Designing a minibinder against a Pseudomonadota phosphohydrolase

Target phosphohydrolase: MPDIEETKEWVGLLHAGQVDKTGAPYITHVMGVYERLCRLFPEAGIDVRLAALLHDTVEDCDISPDDLRARGYSENTIAIVEAVTIDPSDGFTYQQRMENLAATGPLAAVQVKVCDLMDNSDPVRLAKLPPERAQSLAKRYQRALEVMRKRLSRG

Starting binder: MTLEEMIKEVMKTGNLGEALTRLYDFLKENNAPLEEMEKAAIQVRFDFWIKFGSKFASFIRDFR

The predicted pose of the binder on its target:
């Protein structure tokens, strides 16, 4: 099973050359999600920490769940990654996806998604976008975060 | 096998995730410095974009 450092190296290559709409290297977001998970959920196990590093590989890097399995990631890590992966063809709105994850998803997937939402809603990052886009995204992420916080408070 | 030969070989997969994974394993086995690994990965992504278009290799990711 790959460890944290090997996973950081591999995802660094998978995301190499990708930038977000602000021009920042996309790996910065990936590391930001991982770092937030470790800080905010310090009792999260290795599978959850690995899932945070891997959380966009299926969505953005042409990596399948079978590819993750072949590299030796656990079924638990793969399940978390699948739970946080957006399928744009599923017919749901963004908010419906967040509500579905909060209602029925694994607790670990909710933890990863909270960190994803927090990194995406960072005011420094959003301030680099056109104001109307930044405002729209901030509202989207705050509404999603509220749903996730309610799930986390239920225990 | 040279890096140039490996890059040509992984392009044959037609799958960016597989290509970058095989590239990573090759460079790691040869103890390549991280900077050289990142540079090679960017070259493979660019070559995929040239050959197959942005559907198969994207450089820009929107906020989701």
């Amino acid at each position: 099973m790959p460890d944290i450092e090997e996973t950081k190296e591999w995802v660094g290559l998978l995301h190499a050359g990708q930038v977000d709409k602000t021009g920042a290297p996309y790996i910065t977001h990936v590391m930001g999600v991982y770092e937030r998970l470790c800080r905010l959920f310090p009792e999260a196990g290795i599978d959850v920490r690995l899932a945070a590093l891997l959380h966009d590989t299926v969505e953005d890097c042409d990596i399948s769940p079978d590819d993750l399995r072949a590299r030796g990631y656990s079924e638990n890590t793969i399940a978390i990654v699948e739970a946080v992966t957006i399928d744009p063809s599923d017919g749901f709105t963004y908010q419906q996806r967040m509500e579905n994850l909060a209602a029925t998803g694994p607790l670990a997937a909710v933890q990863v998604k909270v960190c994803d939402l927090m990194d995406n809603s960072d005011p420094v990052r959003l301030a680099k976008l056109p104001p109307e886009r930044a405002q729209s995204l901030a509202k989207r992420y705050q509404r999603a975060l509220e749903v996730m916080r309610k799930r986390l408070s239920r225990g | 096998m040279t890096l140039e030969e490996m890059i040509k070989e992984v392009m044959k997969t037609g799958n960016l995730g597989e290509a970058l994974t095989r590239l990573y394993d090759f460079l790691k086995e040869n103890n390549a410095p991280l900077e050289e690994m990142e540079k090679a990965a960017i070259q493979v992504r660019f070559d995929f974009w040239i050959k197959f278009g942005s559907k198969f290799a994207s450089f820009i990711r929107d906020f989701r």

All structures and outcomes here are computed predictions, and none has been tested by experiment.

1. Does arginine 45 to tyrosine strengthen predicted binding? Arg45, in the binder's third helix, hydrogen-bonds to the backbone of target Leu14 and Ala16 and rests against Gln18. Prediction: No, binding gets far weaker. The mutant has no reliable placement on the target. A rigid aromatic ring probably cannot replace arginine's flexible reach and multiple hydrogen-bond donors.

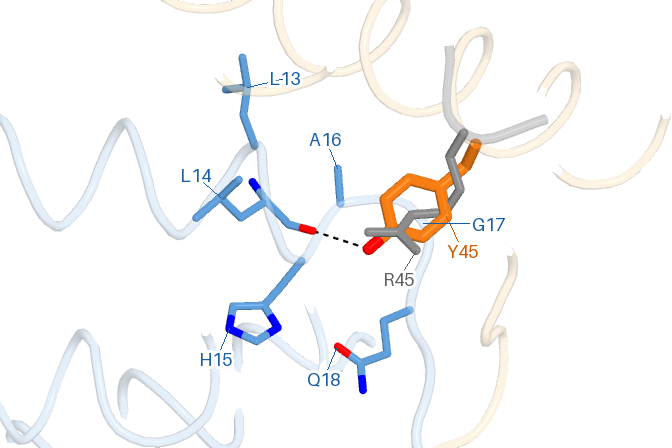
Arginine 45 to tyrosine near target Leu14, Ala16 and Gln18, with the old side chain gray, the new one orange and target residues blue. In every panel, a dashed line is a polar contact in that particular model; the text counts only contacts that most of the models share.

2. With arginine 45 to glutamine and phenylalanine 63 to leucine, is the binder expected to hold on more tightly? Arg45 bonds to the target backbone, while Phe63, in the binder's tail, nestles among target Asp20, Lys21, Thr22, Asn120, Arg125, Leu126, Leu129 and Leu137. Prediction: Seemingly not; its grip loosens greatly. No convincing complex emerges. Both replacements are smaller, and either could leave its site poorly filled.

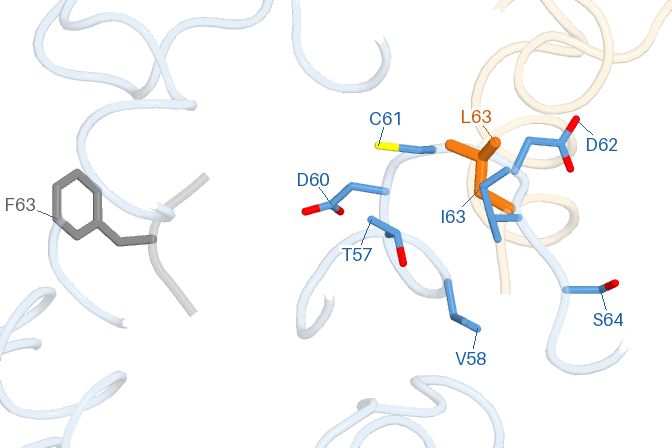
Phenylalanine 63 to leucine, with the mutant laid onto the earlier pose, near target Asp60, Cys61, Asp62 and Ile63.

3. Is aspartate 62 to asparagine likely to harm binding? In the binder's tail, Asp62 lies against target Lys21 and forms a salt bridge with Arg133. Prediction: Yes, likely very harmful. The binding arrangement becomes uncertain. Asparagine has nearly the same shape but no charge, which suggests that negative charge matters between these basic residues.

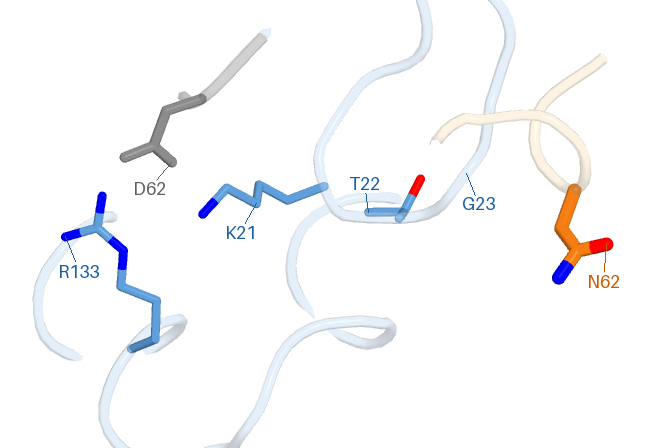
Aspartate 62 to asparagine, with the mutant laid onto the earlier pose, near target Lys21 and Arg133.

4. Does arginine 64 to glutamate make the modelled binder bind better? Arg64, the binder's last residue, forms salt bridges with target Glu59 and Asp60, and its backbone bonds to Asn120 and Tyr141. Prediction: No, binding stays about the same, and the starting design is kept. Glu64 sits near the like charges of target Asp56, Glu59 and Asp116, but its backbone bonds to Arg140 and Tyr141. The old salt bridges appear dispensable.

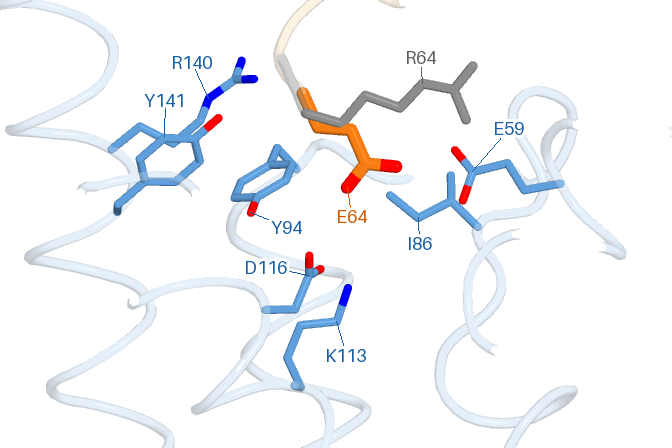
Arginine 64 to glutamate near target Glu59, Asp116, Arg140 and Tyr141.

5. Do phenylalanine 59 to tyrosine and phenylalanine 63 to tyrosine strengthen predicted binding? In the binder's tail, Phe59 covers target Gly17 and pairs backbones with Val19, while Phe63 occupies the pocket containing Leu126, Leu129 and Leu137. Prediction: No, binding gets much weaker. The mutant finds no dependable position. A hydroxyl may be unwelcome in that leucine-lined pocket, though either mutation could be responsible.

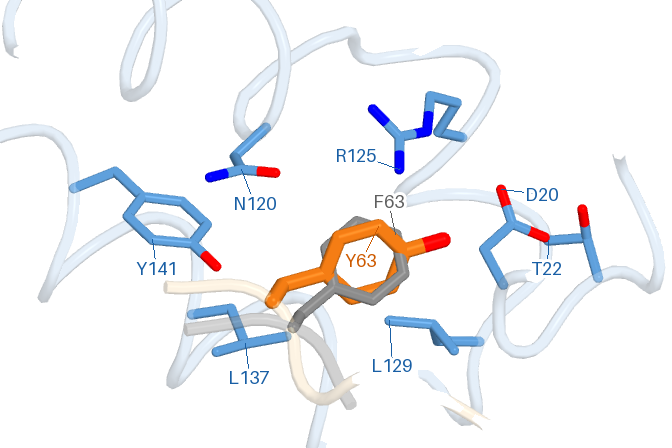
Phenylalanine 63 to tyrosine near target Asp20, Asn120, Arg125, Leu129 and Leu137.

6. Is the arginine 64 to proline mutant expected to hold on more tightly? The binder's terminal Arg64 pairs with target Glu59 and Asp60 and makes backbone bonds to Asn120 and Tyr141. Prediction: Seemingly yes, and this becomes the best design so far. Pro64 keeps only backbone hydrogen bonds, to target Arg140 and Tyr141. Its ring may steady the chain end without bringing glutamate's repulsion.

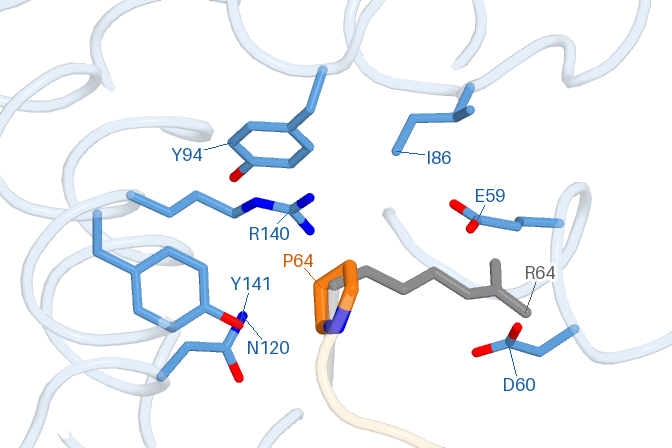
Arginine 64 to proline near target Glu59, Asp60, Arg140 and Tyr141.

7. Are glutamate 18 to lysine and phenylalanine 56 to proline likely to harm binding? Neither Glu18, in the binder's second helix, nor Phe56, in its tail, makes a lasting target contact. Prediction: No, likely beneficial, and both are carried forward. Lys18 gains a salt bridge with target Asp67, while Pro56 just grazes target Asp62. The new charge pair could explain the gain, as could a stiffer tail.

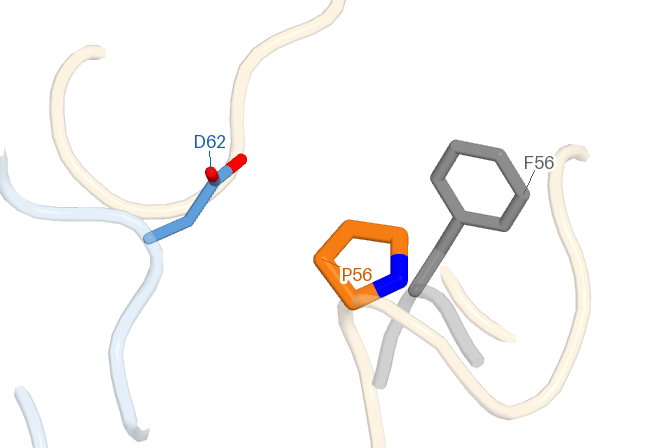
Phenylalanine 56 to proline near target Asp62.

8. Do glycine 17 to arginine and threonine 21 to tyrosine make the modelled binder bind better? In the binder's second helix, Gly17 pairs backbones with target Cys61, and Thr21 hydrogen-bonds to Trp10 while touching Trp10 and Arg71. Prediction: No, it binds far worse. The binder sits differently, and neither new residue keeps a stable contact. This close-fitting helix face probably lacks room for one or both large side chains.

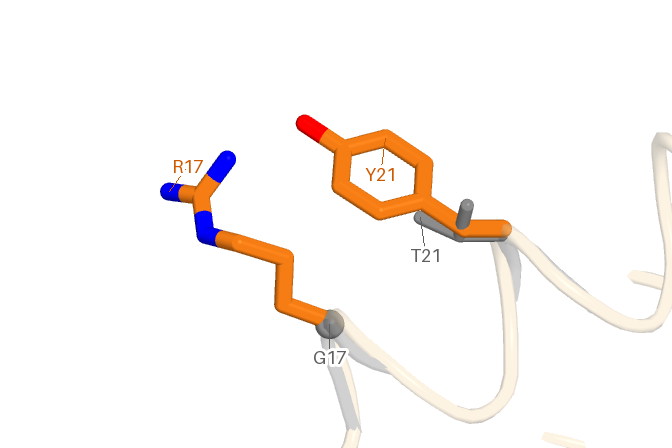
Threonine 21 to tyrosine and glycine 17 to arginine, with the old binder laid onto the new pose and no target residue close enough to draw.

9. Do threonine 21 to glutamine and methionine 37 to leucine strengthen predicted binding? Binder Thr21 bonds to target Trp10, and Met37, in the third helix, leans on target Leu13. Prediction: No, binding gets weaker. Leu37 still meets Leu13. Gln21 touches target Trp10 and Ile63 but now bonds to Asp67. Some contacts appear elsewhere, while binder Gly17, Arg45 and Arg61 lose hydrogen bonds. The longer glutamine may nudge the binder out of position, although its effect is not isolated.

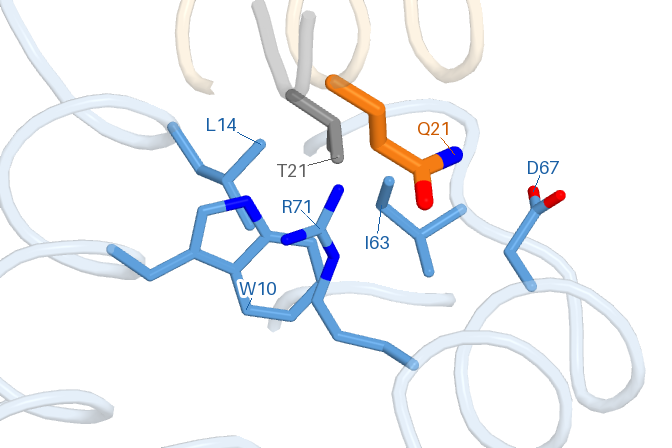
Threonine 21 to glutamine near target Trp10, Ile63, Asp67 and Arg71.

10. With asparagine 15 to tyrosine and proline 64 to methionine, is the binder expected to hold on more tightly? Asn15, in a binder loop, hydrogen-bonds to target Asp62, and the backbone of Pro64 bonds to target Arg140 and Tyr141. Prediction: Seemingly not; its grip loosens. Tyr15 only brushes Asp62, and Met64 retains just the Tyr141 bond. Either lost bond, or a floppier chain end, could account for this.

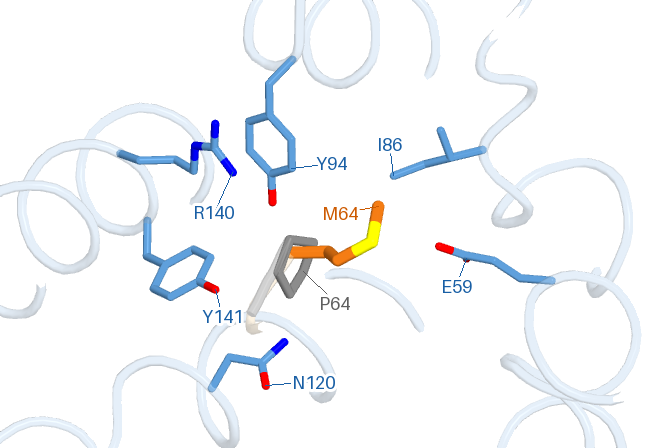
Proline 64 to methionine near target Glu59, Arg140 and Tyr141.

11. Are lysine 18 to glutamine and aspartate 62 to lysine likely to harm binding? Binder Lys18 forms a salt bridge with target Asp67, and binder Asp62 forms one with target Arg133. Prediction: Yes, likely very harmful. Gln18 still hydrogen-bonds to Asp67. Lys62 pairs instead with target Asp56 and Glu59, and binder Phe59 and Arg61 lose their backbone bonds to target Val19. The reversed charge probably pulls the tail out of line, consistent with the asparagine result at this position.

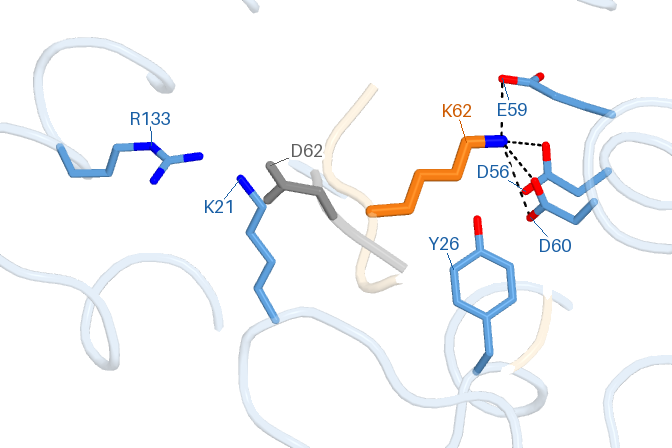
Aspartate 62 to lysine near target Lys21, Asp56, Glu59 and Arg133.

12. Do glutamate 38 to phenylalanine and arginine 61 to lysine make the modelled binder bind better? Glu38, in the binder's third helix, skims target Leu13 and Ala16. Arg61, in the tail, pairs backbones with target Val19 and Lys21, bonds to Tyr26, and forms salt bridges with Asp56 and Asp60. Prediction: Yes, binding goes up, and both join the best design so far. Phe38 settles against target Gly12 and Leu13. Lys61 keeps the backbone pairing and the Asp60 bridge, and lies along Gln18 and Tyr26. Covering a nonpolar patch with a ring plausibly helps, but the credit cannot be divided.

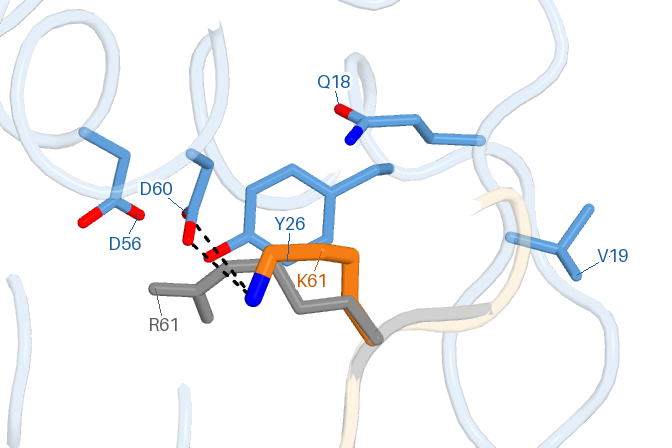
Arginine 61 to lysine near target Gln18, Val19, Tyr26, Asp56 and Asp60.

13. Do isoleucine 42 to threonine and phenylalanine 59 to methionine strengthen predicted binding? Ile42, in the binder's third helix, touches target Ala16 and Gly17, while Phe59 covers Gly17 and pairs backbones with Val19. Prediction: No, binding stays about the same, and neither is kept. Thr42 hydrogen-bonds to the Gly17 backbone, and Met59 preserves both of phenylalanine's contacts. Binder Ser58 loses a bond to target Gln18, so gains and losses may cancel.

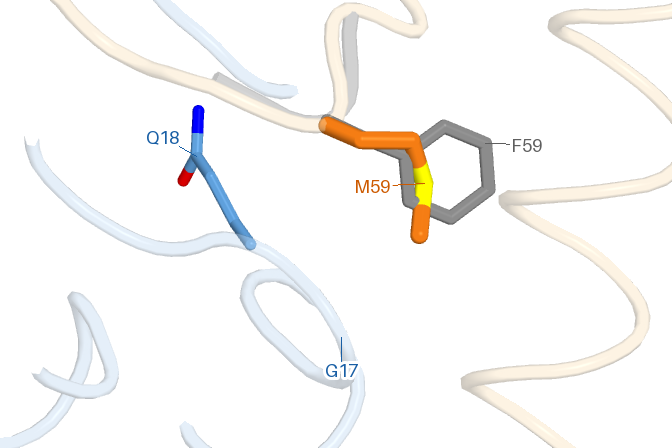
Phenylalanine 59 to methionine near target Gly17 and Gln18.

14. With asparagine 15 to lysine and tyrosine 24 to lysine, is the binder expected to hold on more tightly? Binder Asn15 bonds to target Asp62. Tyr24, in the second helix, bonds to target Glu9 and lies across Glu9, Trp10 and Leu13. Prediction: Seemingly not; its grip loosens greatly. Lys15 touches Asp62 without the hydrogen bond. Lys24 keeps the same neighbours and forms a salt bridge with Glu9, but approaches the positive target Arg71. Binder Thr21 also loses its snug fit against Trp10 and Arg71. Repulsion, the missing ring and the lost bond may all contribute.

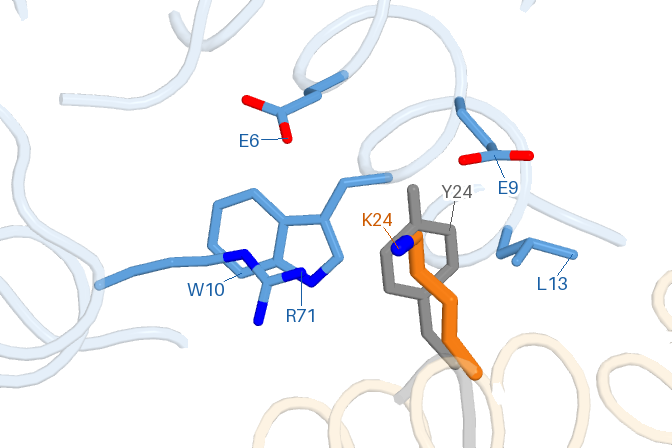
Tyrosine 24 to lysine near target Glu9, Trp10, Leu13 and Arg71.

15. Is asparagine 31 to aspartate likely to harm binding? Asn31, in the loop after the binder's second helix, has no persistent target contact. Prediction: No, likely neutral, and it is not kept. Asp31 makes none either, so the added charge probably has little to act on.

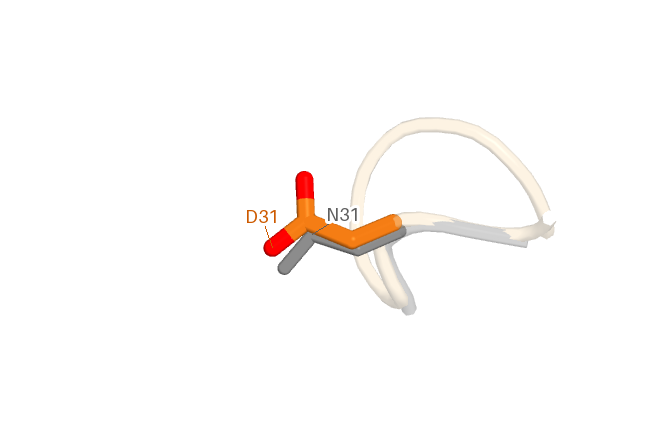
Asparagine 31 to aspartate, with no target residue close enough to draw.

16. Do alanine 41 to glycine and phenylalanine 59 to methionine make the modelled binder bind better? Ala41, in the binder's third helix, touches target Leu13, and Phe59 meets target Gly17 and Val19. Prediction: No, binding stays about the same, and neither is kept. Gly41 makes only faint contact with Leu13 and Ala16, and Met59 retains just the Val19 backbone bond. Other contacts shift: binder Met37 leaves target Leu13, for example, while Leu23 reaches it. Such rearrangements may compensate.

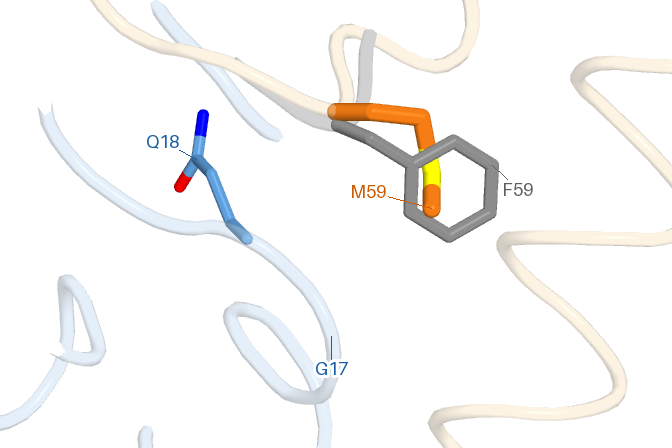
Phenylalanine 59 to methionine near target Gly17 and Gln18.

17. Do phenylalanine 26 to tryptophan and isoleucine 60 to valine strengthen predicted binding? Phe26, in the binder's second helix, has no regular target contact, and Ile60, in the tail, rests on target Lys21. Prediction: No, binding stays about the same, and neither is kept. Trp26 remains out of contact and Val60 still reaches Lys21, so the interface probably changes little.

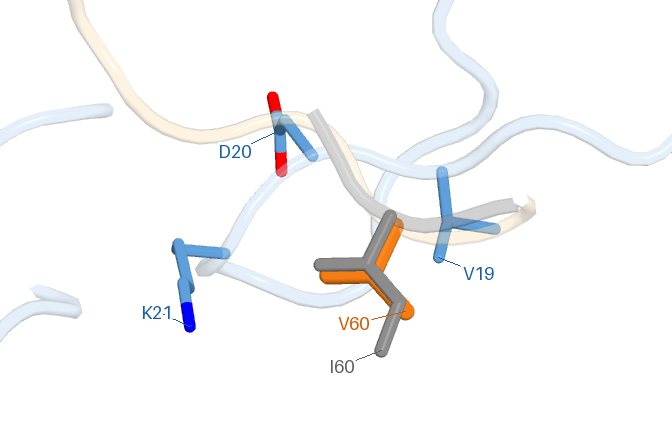
Isoleucine 60 to valine near target Val19, Asp20 and Lys21.

18. With aspartate 25 to glutamate and arginine 45 to glutamine, is the binder expected to hold on more tightly? Asp25, in the binder's second helix, forms a salt bridge with target Arg71. Arg45 bonds to the backbone of target Leu14 and Ala16 and touches Gln18. Prediction: Seemingly not; its grip loosens greatly. The bridge and backbone bonds survive, but the Gln18 contact goes. Binder Gly17, Thr21 and Ile42 also lose contacts, while Tyr24 and Ile60 gain some. Neutral glutamine may anchor less firmly than arginine, though the longer Glu25 could also shift the fit.

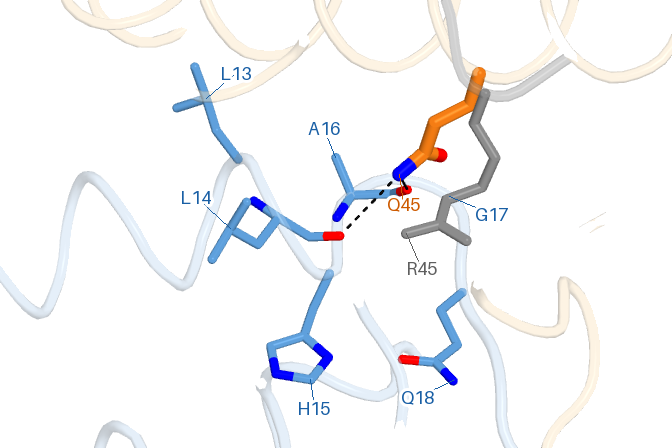
Arginine 45 to glutamine near target Leu14, Ala16 and Gln18.

19. Are aspartate 25 to histidine and arginine 45 to glutamate likely to harm binding? Binder Asp25 pairs with target Arg71, and Arg45 bonds to the backbone of target Leu14 and Ala16. Prediction: Yes, likely very harmful. No trustworthy complex forms. Histidine lacks a negative charge for Arg71, and glutamate cannot donate hydrogen bonds to backbone oxygens, so either may be the cause.

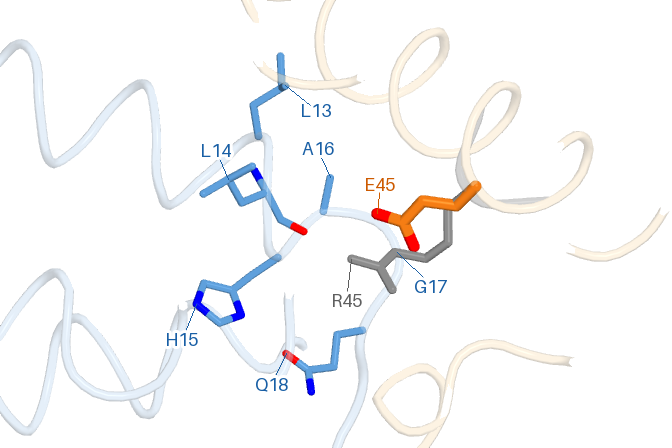
Arginine 45 to glutamate near target Leu14, Ala16 and Gln18.

The best design overall is mutant 12, which has a confidently modelled interface and is predicted to bind far better than the starting binder. It carries glutamate 18 to lysine, glutamate 38 to phenylalanine, phenylalanine 56 to proline, arginine 61 to lysine and arginine 64 to proline.

Final binder: MTLEEMIKEVMKTGNLGKALTRLYDFLKENNAPLEEMFKAAIQVRFDFWIKFGSKPASFIKDFP

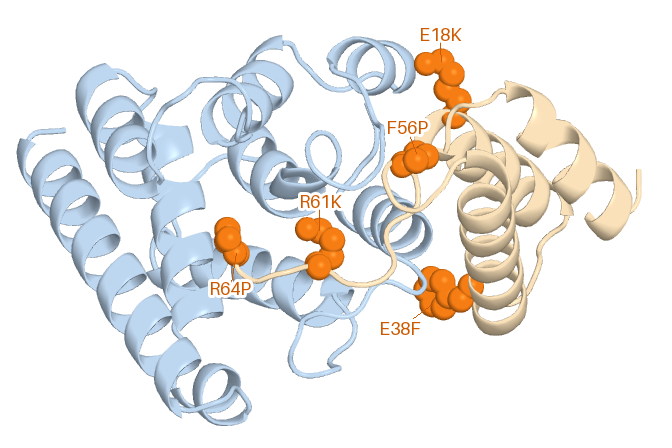
The final complex, with the target pale blue, the binder pale orange and side chains that differ from the start shown as orange spheres.

On the binder's helices, the predictions favor aromatic cover for the target's Trp10 and Leu13 patch, supplied by Tyr24 and Phe38, with small residues at binder positions 17 and 21. They favor Arg45 against the target backbone at Leu14 and Ala16. Around these, binder Lys18, Asp25 and Lys28 complement target Asp67, Arg71 and Glu9, and Asn15 bonds to target Asp62.

In the binder's tail, they favor backbone pairing with target Val19 and Lys21, a positive residue at 61 for target Asp60, aspartate at 62 for target Arg133, phenylalanine at 63 for the leucine-lined pocket, and proline at 64. Binder positions 26, 31, 41, 42 and 60 appear to tolerate the changes tried, as does 59 with methionine.

The clearest things to avoid, according to single mutants, are tyrosine in place of binder Arg45 and removing the charge of binder Asp62. Paired mutants also caution against other replacements for Arg45, larger residues at 17 and 21, and replacing Asn15, Tyr24 or Phe63.